The target is a STAS domain-containing protein from Verrucomicrobiota, and the sequence used may be just one domain of it. The site consists mostly of loops, together with adjoining pieces of helix and strand. The binder is a nanobody (VHH).

Target sequence: MKQNLDITTGTLTVAFPGDVLSTNVDSLRQATFAALESPEIKNSAWMTLRLDLTAAKMVDSAGLNLIVSIIKAVKSRGGSVRATVGNPNVYRTFIFTRLDKQLELAQAA

Starting nanobody: QVQLQESGGGLVQPGGSLRLSCAASGSISSDYLVGWYRQAPGKQRELVAAIYGNGTINYADSVKGRFTISRDNAKNTVYLQMNSLKPEDTAVYYCTALSRRLPTRYWGQGTQVTVSS

Predicted structure:
Amino acid sequence: MKQNLDITTGTLTVAFPGDVLSTNVDSLRQATFAALESPEIKNSAWMTLRLDLTAAKMVDSAGLNLIVSIIKAVKSRGGSVRATVGNPNVYRTFIFTRLDKQLELAQAA
Amino acid sequence: QVQLQESGGGLVQPGGSLRLSCAASGSISSDYLVGWYRQAPGKQRELVAAIYGNGTINYADSVKGRFTISRDNAKNTVYLQMNSLKPEDTAVYYCTALSRRLPTRYWGQGTQVTVSS
């Protein structure tokens, strides 16, 4: 997992390295929330979390639950989430589950 | 575009108080994150306080309990009440506003705060 904070745009980018599944979601959750609580990120005035899911070919129900948790955490501090997906199946999963109503969804490819 | 103008800086003794004001030339709606950063000589610019559109406030640990941020959207003004000032609070204080809709951050020109006996 990679992250980058751009102060000029107030955008925190979090990029997941691959699929988001029950087999890896605990590790991704721990890394993401540790980054959000880190002094560098926590003590910065940012508004938008850009969730880069372009490396994901699959997201299961556990993965969707993680993404919902991220949305809630960002919204609770007054921010919003923008997700970028690459794989058509992941895009359809967001539409089907109506997760696209809780964040701004874009398809990269 | 939004233009920001700070005022209220100056020289004060340790333990004293100052109130900074930041007037915006354009409308700063509740969709804006507004706040204060500061920069001491030789240091990087750091967050002091921010207030989000939903009313959530974030303070730097070093100022919690001493500083209070507020906003008056009708007057397009952001305030920073600084109490119990310490020499380490000496810095140029910058007002900032960030639009959610157009993720563009605006900065004021800064106001000097000096805490010295």

All structures and binding effects described here are computed predictions rather than measurements. Residues are numbered sequentially along each chain, not by an antibody scheme. The site draws mainly on three stretches of the target: Ile7 to Thr11, Lys42 to Met47, and Lys75 to Ser80. Every substitution is in the nanobody, and each mutant is made from and compared with the running best, initially the starting design.

## Mutant 1: Arg105→Leu

Arg105, in CDR3, hydrogen-bonds to the backbone of target Ile7 and Ala45, packs against Ile7, and pairs its own backbone with that of Thr8. With leucine, the modelled interaction gets much weaker. The mutant cannot be placed reliably on the target, probably because a hydrocarbon side chain cannot bridge two loops through hydrogen bonds.

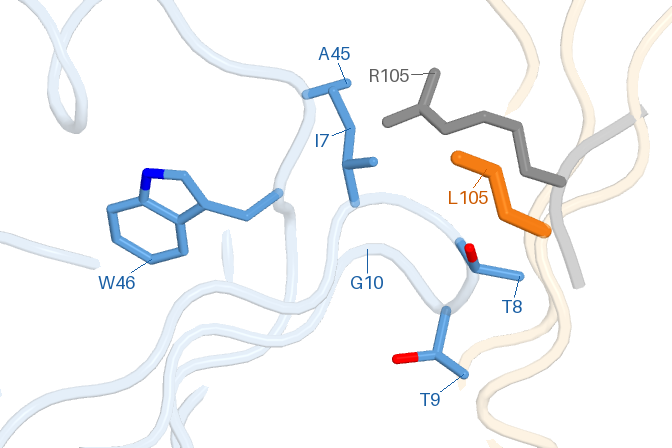
Arg105→Leu near target Ile7, Thr8 and Ala45, with the old side chain in gray, the new one in orange and target residues in blue. These views use one predicted model apiece and draw its polar contacts as dashes; the discussion ignores those that don't recur across predictions.

## Mutant 2: Asn54→Ile

Asn54, in CDR2, only grazes the target from Lys75 to Gly78. Isoleucine is predicted to be severely damaging, and no dependable binding geometry emerges. Such light contacts do not explain so large a loss, although a branched, nonpolar residue may disturb the CDR2 turn.

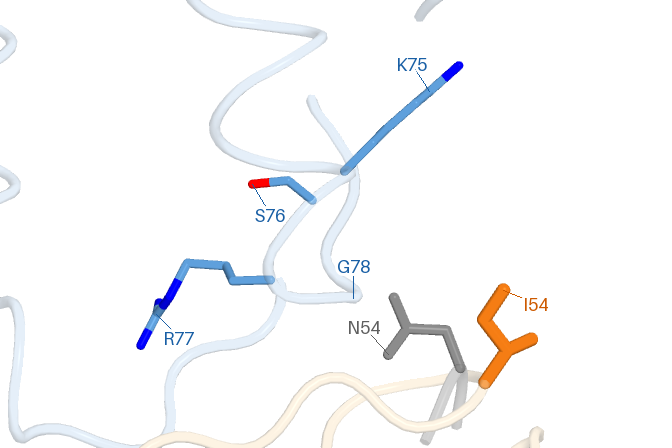
Asn54→Ile beside target Lys75, Ser76, Arg77 and Gly78.

## Mutant 3: Tyr32→Phe

Tyr32, in CDR1, makes marginal contact with target Met47. Removing its hydroxyl is predicted to be tolerated, but brings no gain and is not kept. Phe32 has no persistent partner, suggesting that the position contributes little directly.

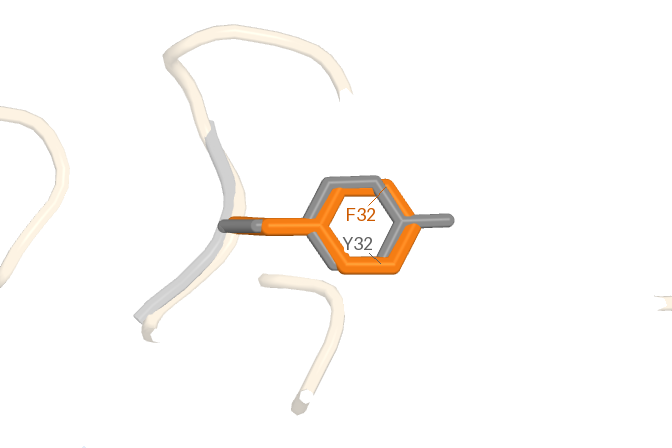
Tyr32→Phe, with no target residue near enough to be drawn.

## Mutant 4: Pro103→Gln

Pro103, in CDR3, rests against target Thr9. The modelled interaction is essentially unchanged by glutamine, and proline stays. Gln103 packs against and hydrogen-bonds to target Arg82, apparently trading one contact for another of similar worth.

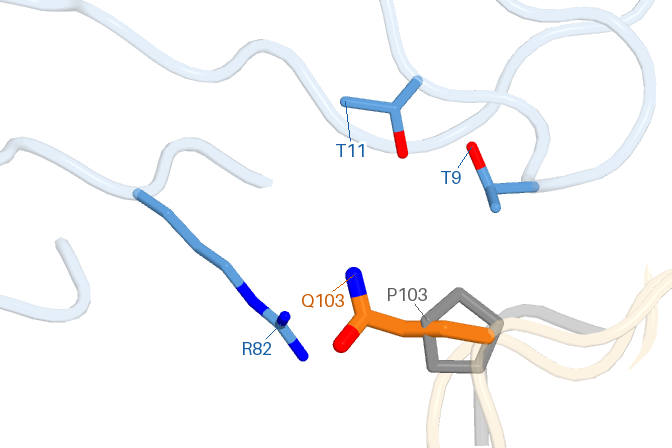
Pro103→Gln with target Thr9, Thr11 and Arg82.

## Mutant 5: Tyr32→His/Arg105→Ser

Tyr32 brushes target Met47, while Arg105 bonds to the target backbone at Ile7, Thr8 and Ala45. The double mutant is predicted to bind far more weakly and has no well-defined pose. Given mutants 1 and 3, losing arginine is the likelier cause, but neither substitution is tested alone.

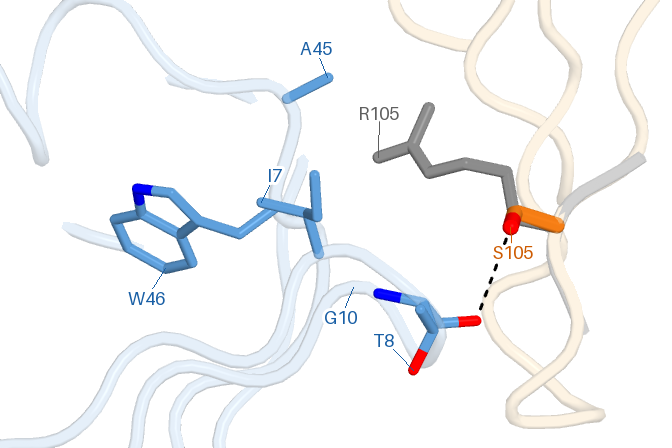
The Arg105→Ser substitution near target Ile7, Thr8, Ala45 and Trp46.

## Mutant 6: Leu98→Ile

Leu98, in CDR3, lies against target Gly10 and Met47. Its isomer is predicted to be advantageous, and this mutant becomes the running best. Ile98 keeps only the Met47 contact, and nanobody Leu33 loses its own contact with that methionine. The contacts therefore do not explain the gain; branching nearer the backbone may favor a suitable local conformation.

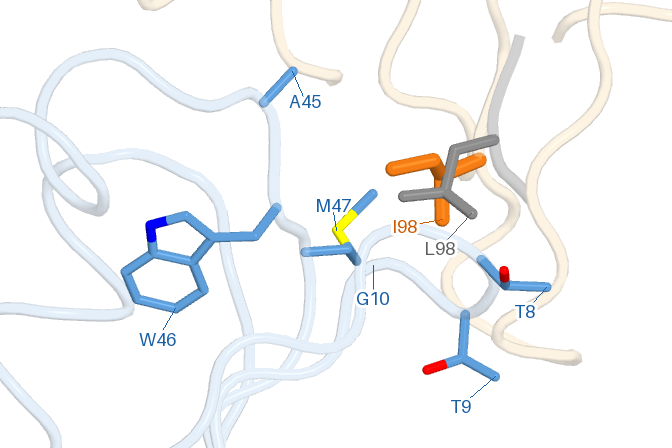
Leu98→Ile among target Gly10, Trp46, Met47 and their neighbors.

## Mutant 7: Leu33→Val/Thr104→His

Leu33, in CDR1, now packs against target Ala45, and Thr104, in CDR3, skims target Thr8 and Thr9. The modelled interaction gets stronger, and both substitutions are carried forward. Val33 contacts target Met47, His104 remains peripheral, and nanobody Arg105 recovers packing against target Ile7. A better fit around Met47 is plausible, but the credit cannot be divided between the two changes.

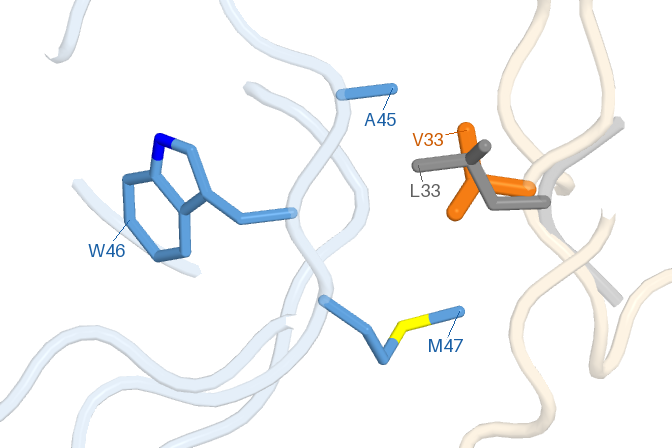
The Leu33→Val substitution beside target Ala45, Trp46 and Met47.

## Mutant 8: Ile98→Arg

In the new running best, Ile98 nestles against target Gly10, Trp46 and Met47. Arginine makes the modelled interaction much weaker, leaving no trustworthy pose. A long, charged side chain probably fits poorly in this largely nonpolar spot, where it would have to shed water without compensation.

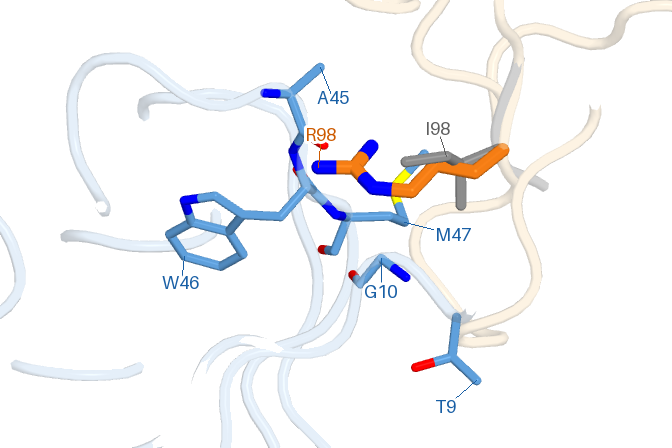
Ile98→Arg laid onto the earlier design's pose, near target Gly10, Trp46 and Met47.

## Mutant 9: Ser99→Ala/Pro103→Phe

Both CDR3 residues touch the target only lightly, Ser99 at Met47 and Pro103 at Thr9, Thr11 and Arg82. This mutant is predicted to bind more weakly. Ala99 makes no lasting contact, while Phe103 lies against target Thr48 and Arg82. The new packing may be outweighed by a change in loop shape, to which either substitution could contribute.

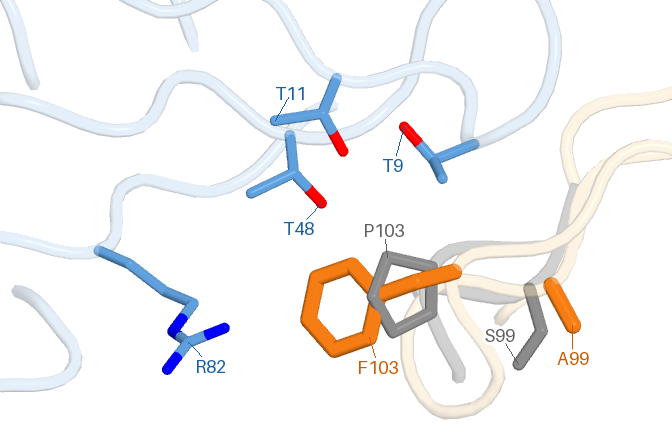
Ser99→Ala/Pro103→Phe with target Thr9, Thr11, Thr48 and Arg82.

## Mutant 10: Tyr52→Leu/Asn54→Ile

In CDR2, Tyr52 hydrogen-bonds to target Arg77 and the Trp46 backbone, and packs against Arg77 and Gly78. Asn54 now bonds to the backbone of target Ser76 and touches Gly78. Replacing both is predicted to be highly damaging, and the complex cannot be modelled with confidence. Neither new side chain can form hydrogen bonds, a likely reason, though Ile54 alone already fared badly in the starting design.

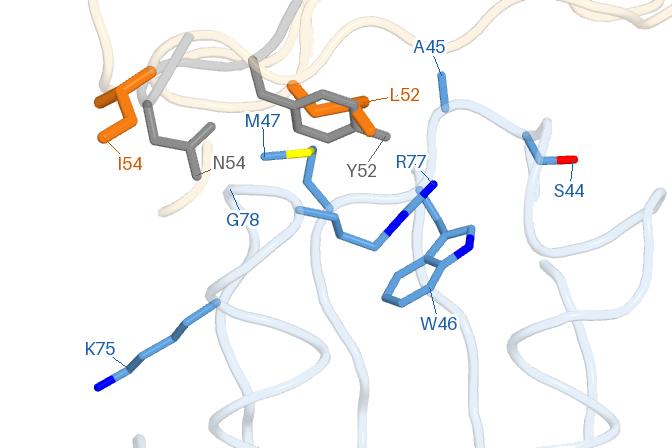
Tyr52→Leu/Asn54→Ile facing target Trp46, Arg77, Gly78 and nearby residues.

## Mutant 11: Ile98→Leu

This reversion replaces the isoleucine that contacts target Gly10, Trp46 and Met47. The modelled interaction gets weaker, in agreement with mutant 6. Leu98 exchanges target Trp46 for Thr9, and nanobody Arg105 no longer packs against target Ile7. Because the isomers are equal in size and similarly hydrophobic, shape seems to decide the preference.

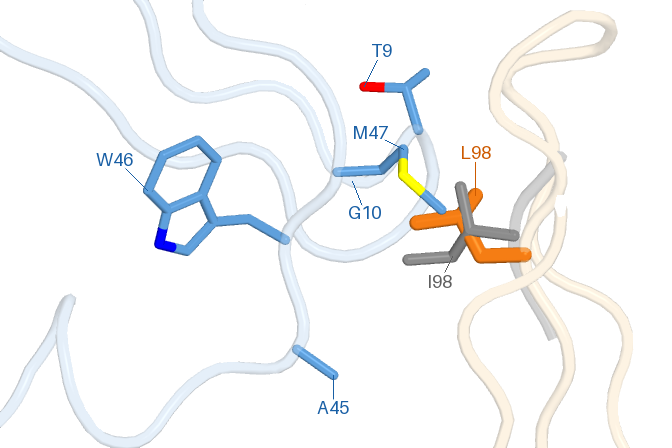
Ile98→Leu near target Thr9, Gly10, Trp46 and Met47.

## Mutant 12: Arg100→Tyr

Arg100, in CDR3, packs against target Met47 and Ser80 and hydrogen-bonds to the backbone of Gly78 and Gly79. The tyrosine mutant is predicted to bind much more weakly. Tyr100 retains the Met47 and Gly78 contacts but loses the others; elsewhere, Ile98 gains target Thr9 and Arg105 loses its packing against target Ile7. A rigid ring probably cannot follow the target backbone as arginine does.

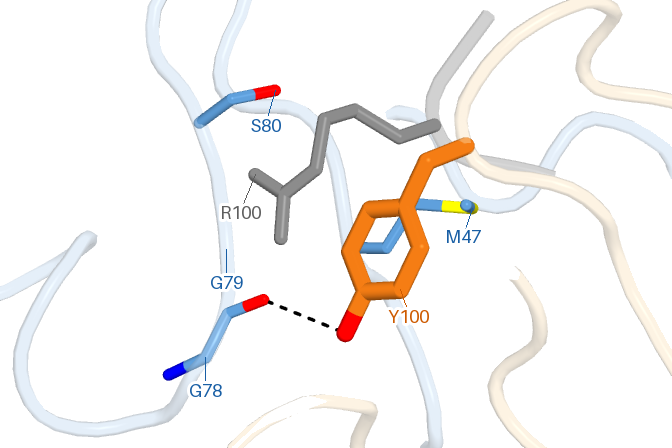
Arg100→Tyr with target Met47, Gly78, Gly79 and Ser80.

## Mutant 13: Tyr52→Trp

Tyr52 links the backbone of target Trp46 with Arg77 and Gly78. Tryptophan is predicted to be very damaging and yields no reliable pose. Aromatic character alone seems insufficient: the larger ring lacks tyrosine's hydroxyl and may not fit between these segments.

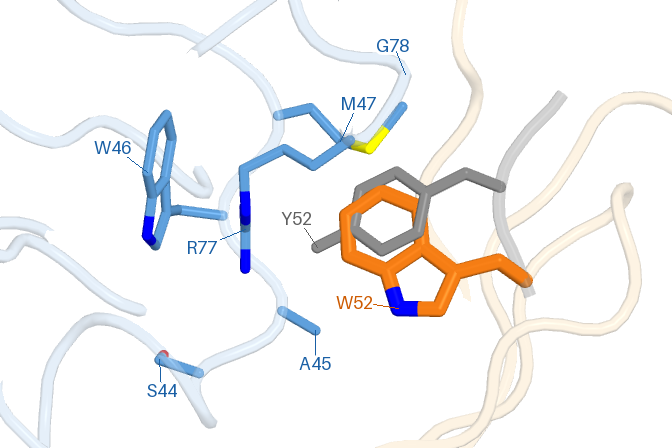
Tyr52→Trp near target Trp46, Met47, Arg77 and Gly78.

## Mutant 14: Arg100→Ser

Arg100 reaches across target Met47 to the stretch from Gly78 to Ser80. With serine, the nanobody is predicted to bind more weakly. Ser100 touches only Met47, presumably being too short to make the hydrogen bonds to the glycines.

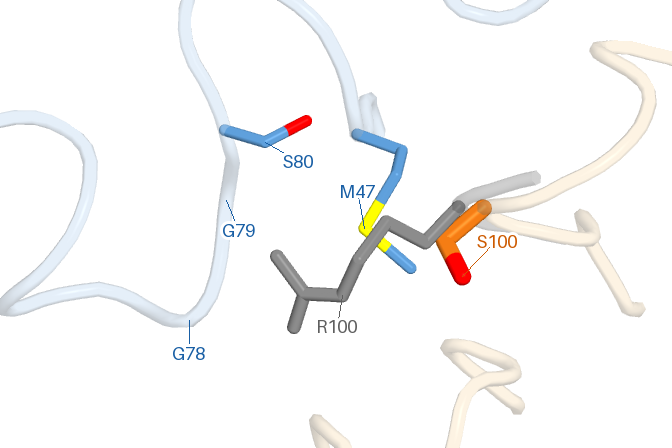
Arg100→Ser beside target Met47 and Gly78 to Ser80.

## Mutant 15: Arg100→Ile

The same arginine, with its packing against target Met47 and Ser80 and its backbone bonds, gives way to isoleucine. The modelled interaction gets far weaker, and the pose becomes uncertain. Since serine costs less than isoleucine or tyrosine, ill-fitting bulk may add a penalty beyond the lost hydrogen bonds.

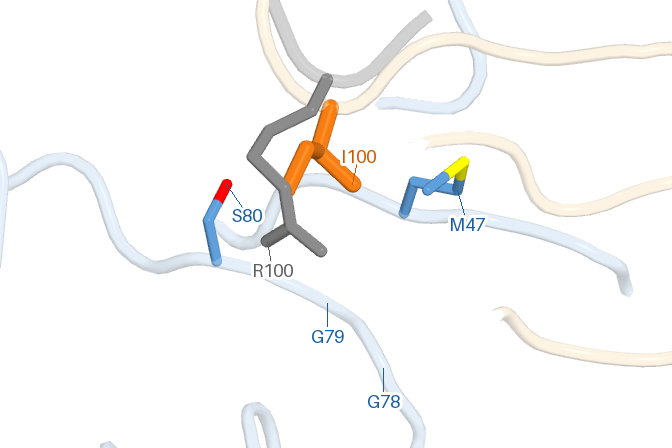
Arg100→Ile facing target Met47, Gly78, Gly79 and Ser80.

## Mutant 16: Asn54→Thr

Asn54 hydrogen-bonds to the backbone of target Ser76 and sits against Gly78. Threonine is predicted to be strongly damaging. It keeps the Gly78 contact but loses the hydrogen bond. Like isoleucine, it branches at the β-carbon, so both may strain a turn that suits asparagine.

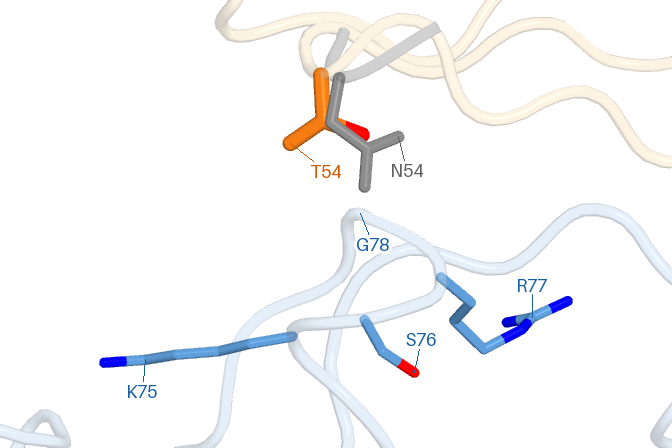
Asn54→Thr alongside target Lys75 to Gly78.

## Mutant 17: Asn58→Ile

Asn58, in CDR2, hydrogen-bonds to the backbone of target Lys42. The mutant is predicted to bind more tightly and becomes the running best. Ile58 gives up that bond and merely grazes target Lys42 to Ala45 and Arg77, so the contacts offer no clear explanation. Perhaps the original bond did not repay the cost of stripping water from the amide.

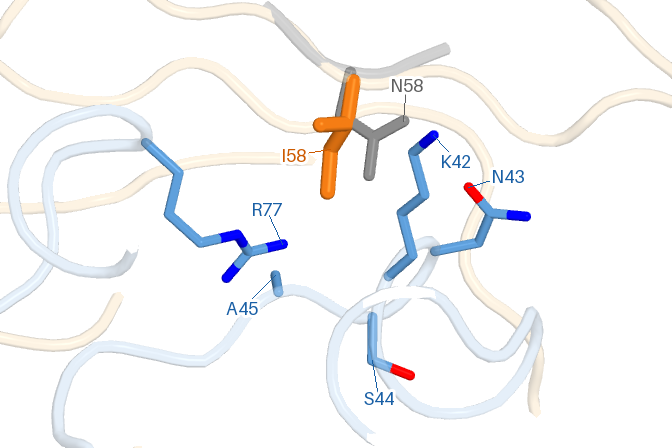
Asn58→Ile near target Lys42 to Ala45 and Arg77.

## Mutant 18: Thr56→Asp

Thr56, in CDR2, bonds to the backbone of target Ser76 and packs against Arg77. Aspartate leaves the modelled interaction much weaker, with no convincing pose. Although it could in principle pair with Arg77, a carboxylate cannot donate a hydrogen bond and may be repelled by the Ser76 carbonyl.

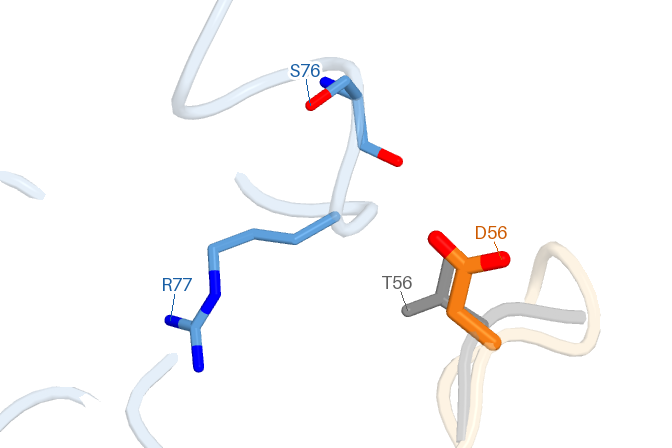
Thr56→Asp with target Ser76 and Arg77.

## The resulting design

The best design overall is mutant 17, which carries Leu33→Val/Asn58→Ile/Leu98→Ile/Thr104→His. It is predicted to bind far more tightly than the starting nanobody, and its interface is modelled with confidence.

Final nanobody: QVQLQESGGGLVQPGGSLRLSCAASGSISSDYVVGWYRQAPGKQRELVAAIYGNGTIIYADSVKGRFTISRDNAKNTVYLQMNSLKPEDTAVYYCTAISRRLPHRYWGQGTQVTVSS

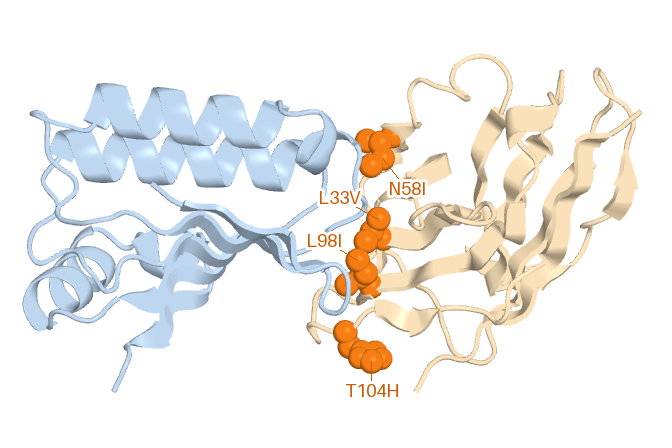
The whole final complex, with the target in pale blue, the nanobody in pale orange and side chains that differ from the start as orange spheres.

## What the target wants from a binder

The predictions favor a binder that hydrogen-bonds to the target's exposed backbone. Nanobody Arg105 ties target Ile7 and Thr8 to Ala45, Tyr52 links target Trp46 to Arg77, and Asn54 and Thr56 both engage target Ser76. Arginine is also preferred at position 100, although its bonds to the target glycines are absent from the final model. In the framework, Tyr37 contacts target Ala45 and Leu47 contacts target Asn43 and Ser44, but neither is tested by substitution.

Around target Met47, the models favor compact, branched hydrophobic side chains: isoleucine at nanobody position 98 and valine at 33, the latter tested only together with His104. Isoleucine is also preferred to asparagine at 58, so not every hydrogen bond appears worth preserving. Phenylalanine at 32 and glutamine at 103 are tolerated in the starting design without predicted benefit.

The predictions argue against replacing Arg100, Arg105 or Tyr52, against β-branching at 54, and against introducing arginine at 98 or aspartate at 56. At this site, the shape and hydrogen-bonding geometry of central residues appear to matter more than extra contacts at the rim.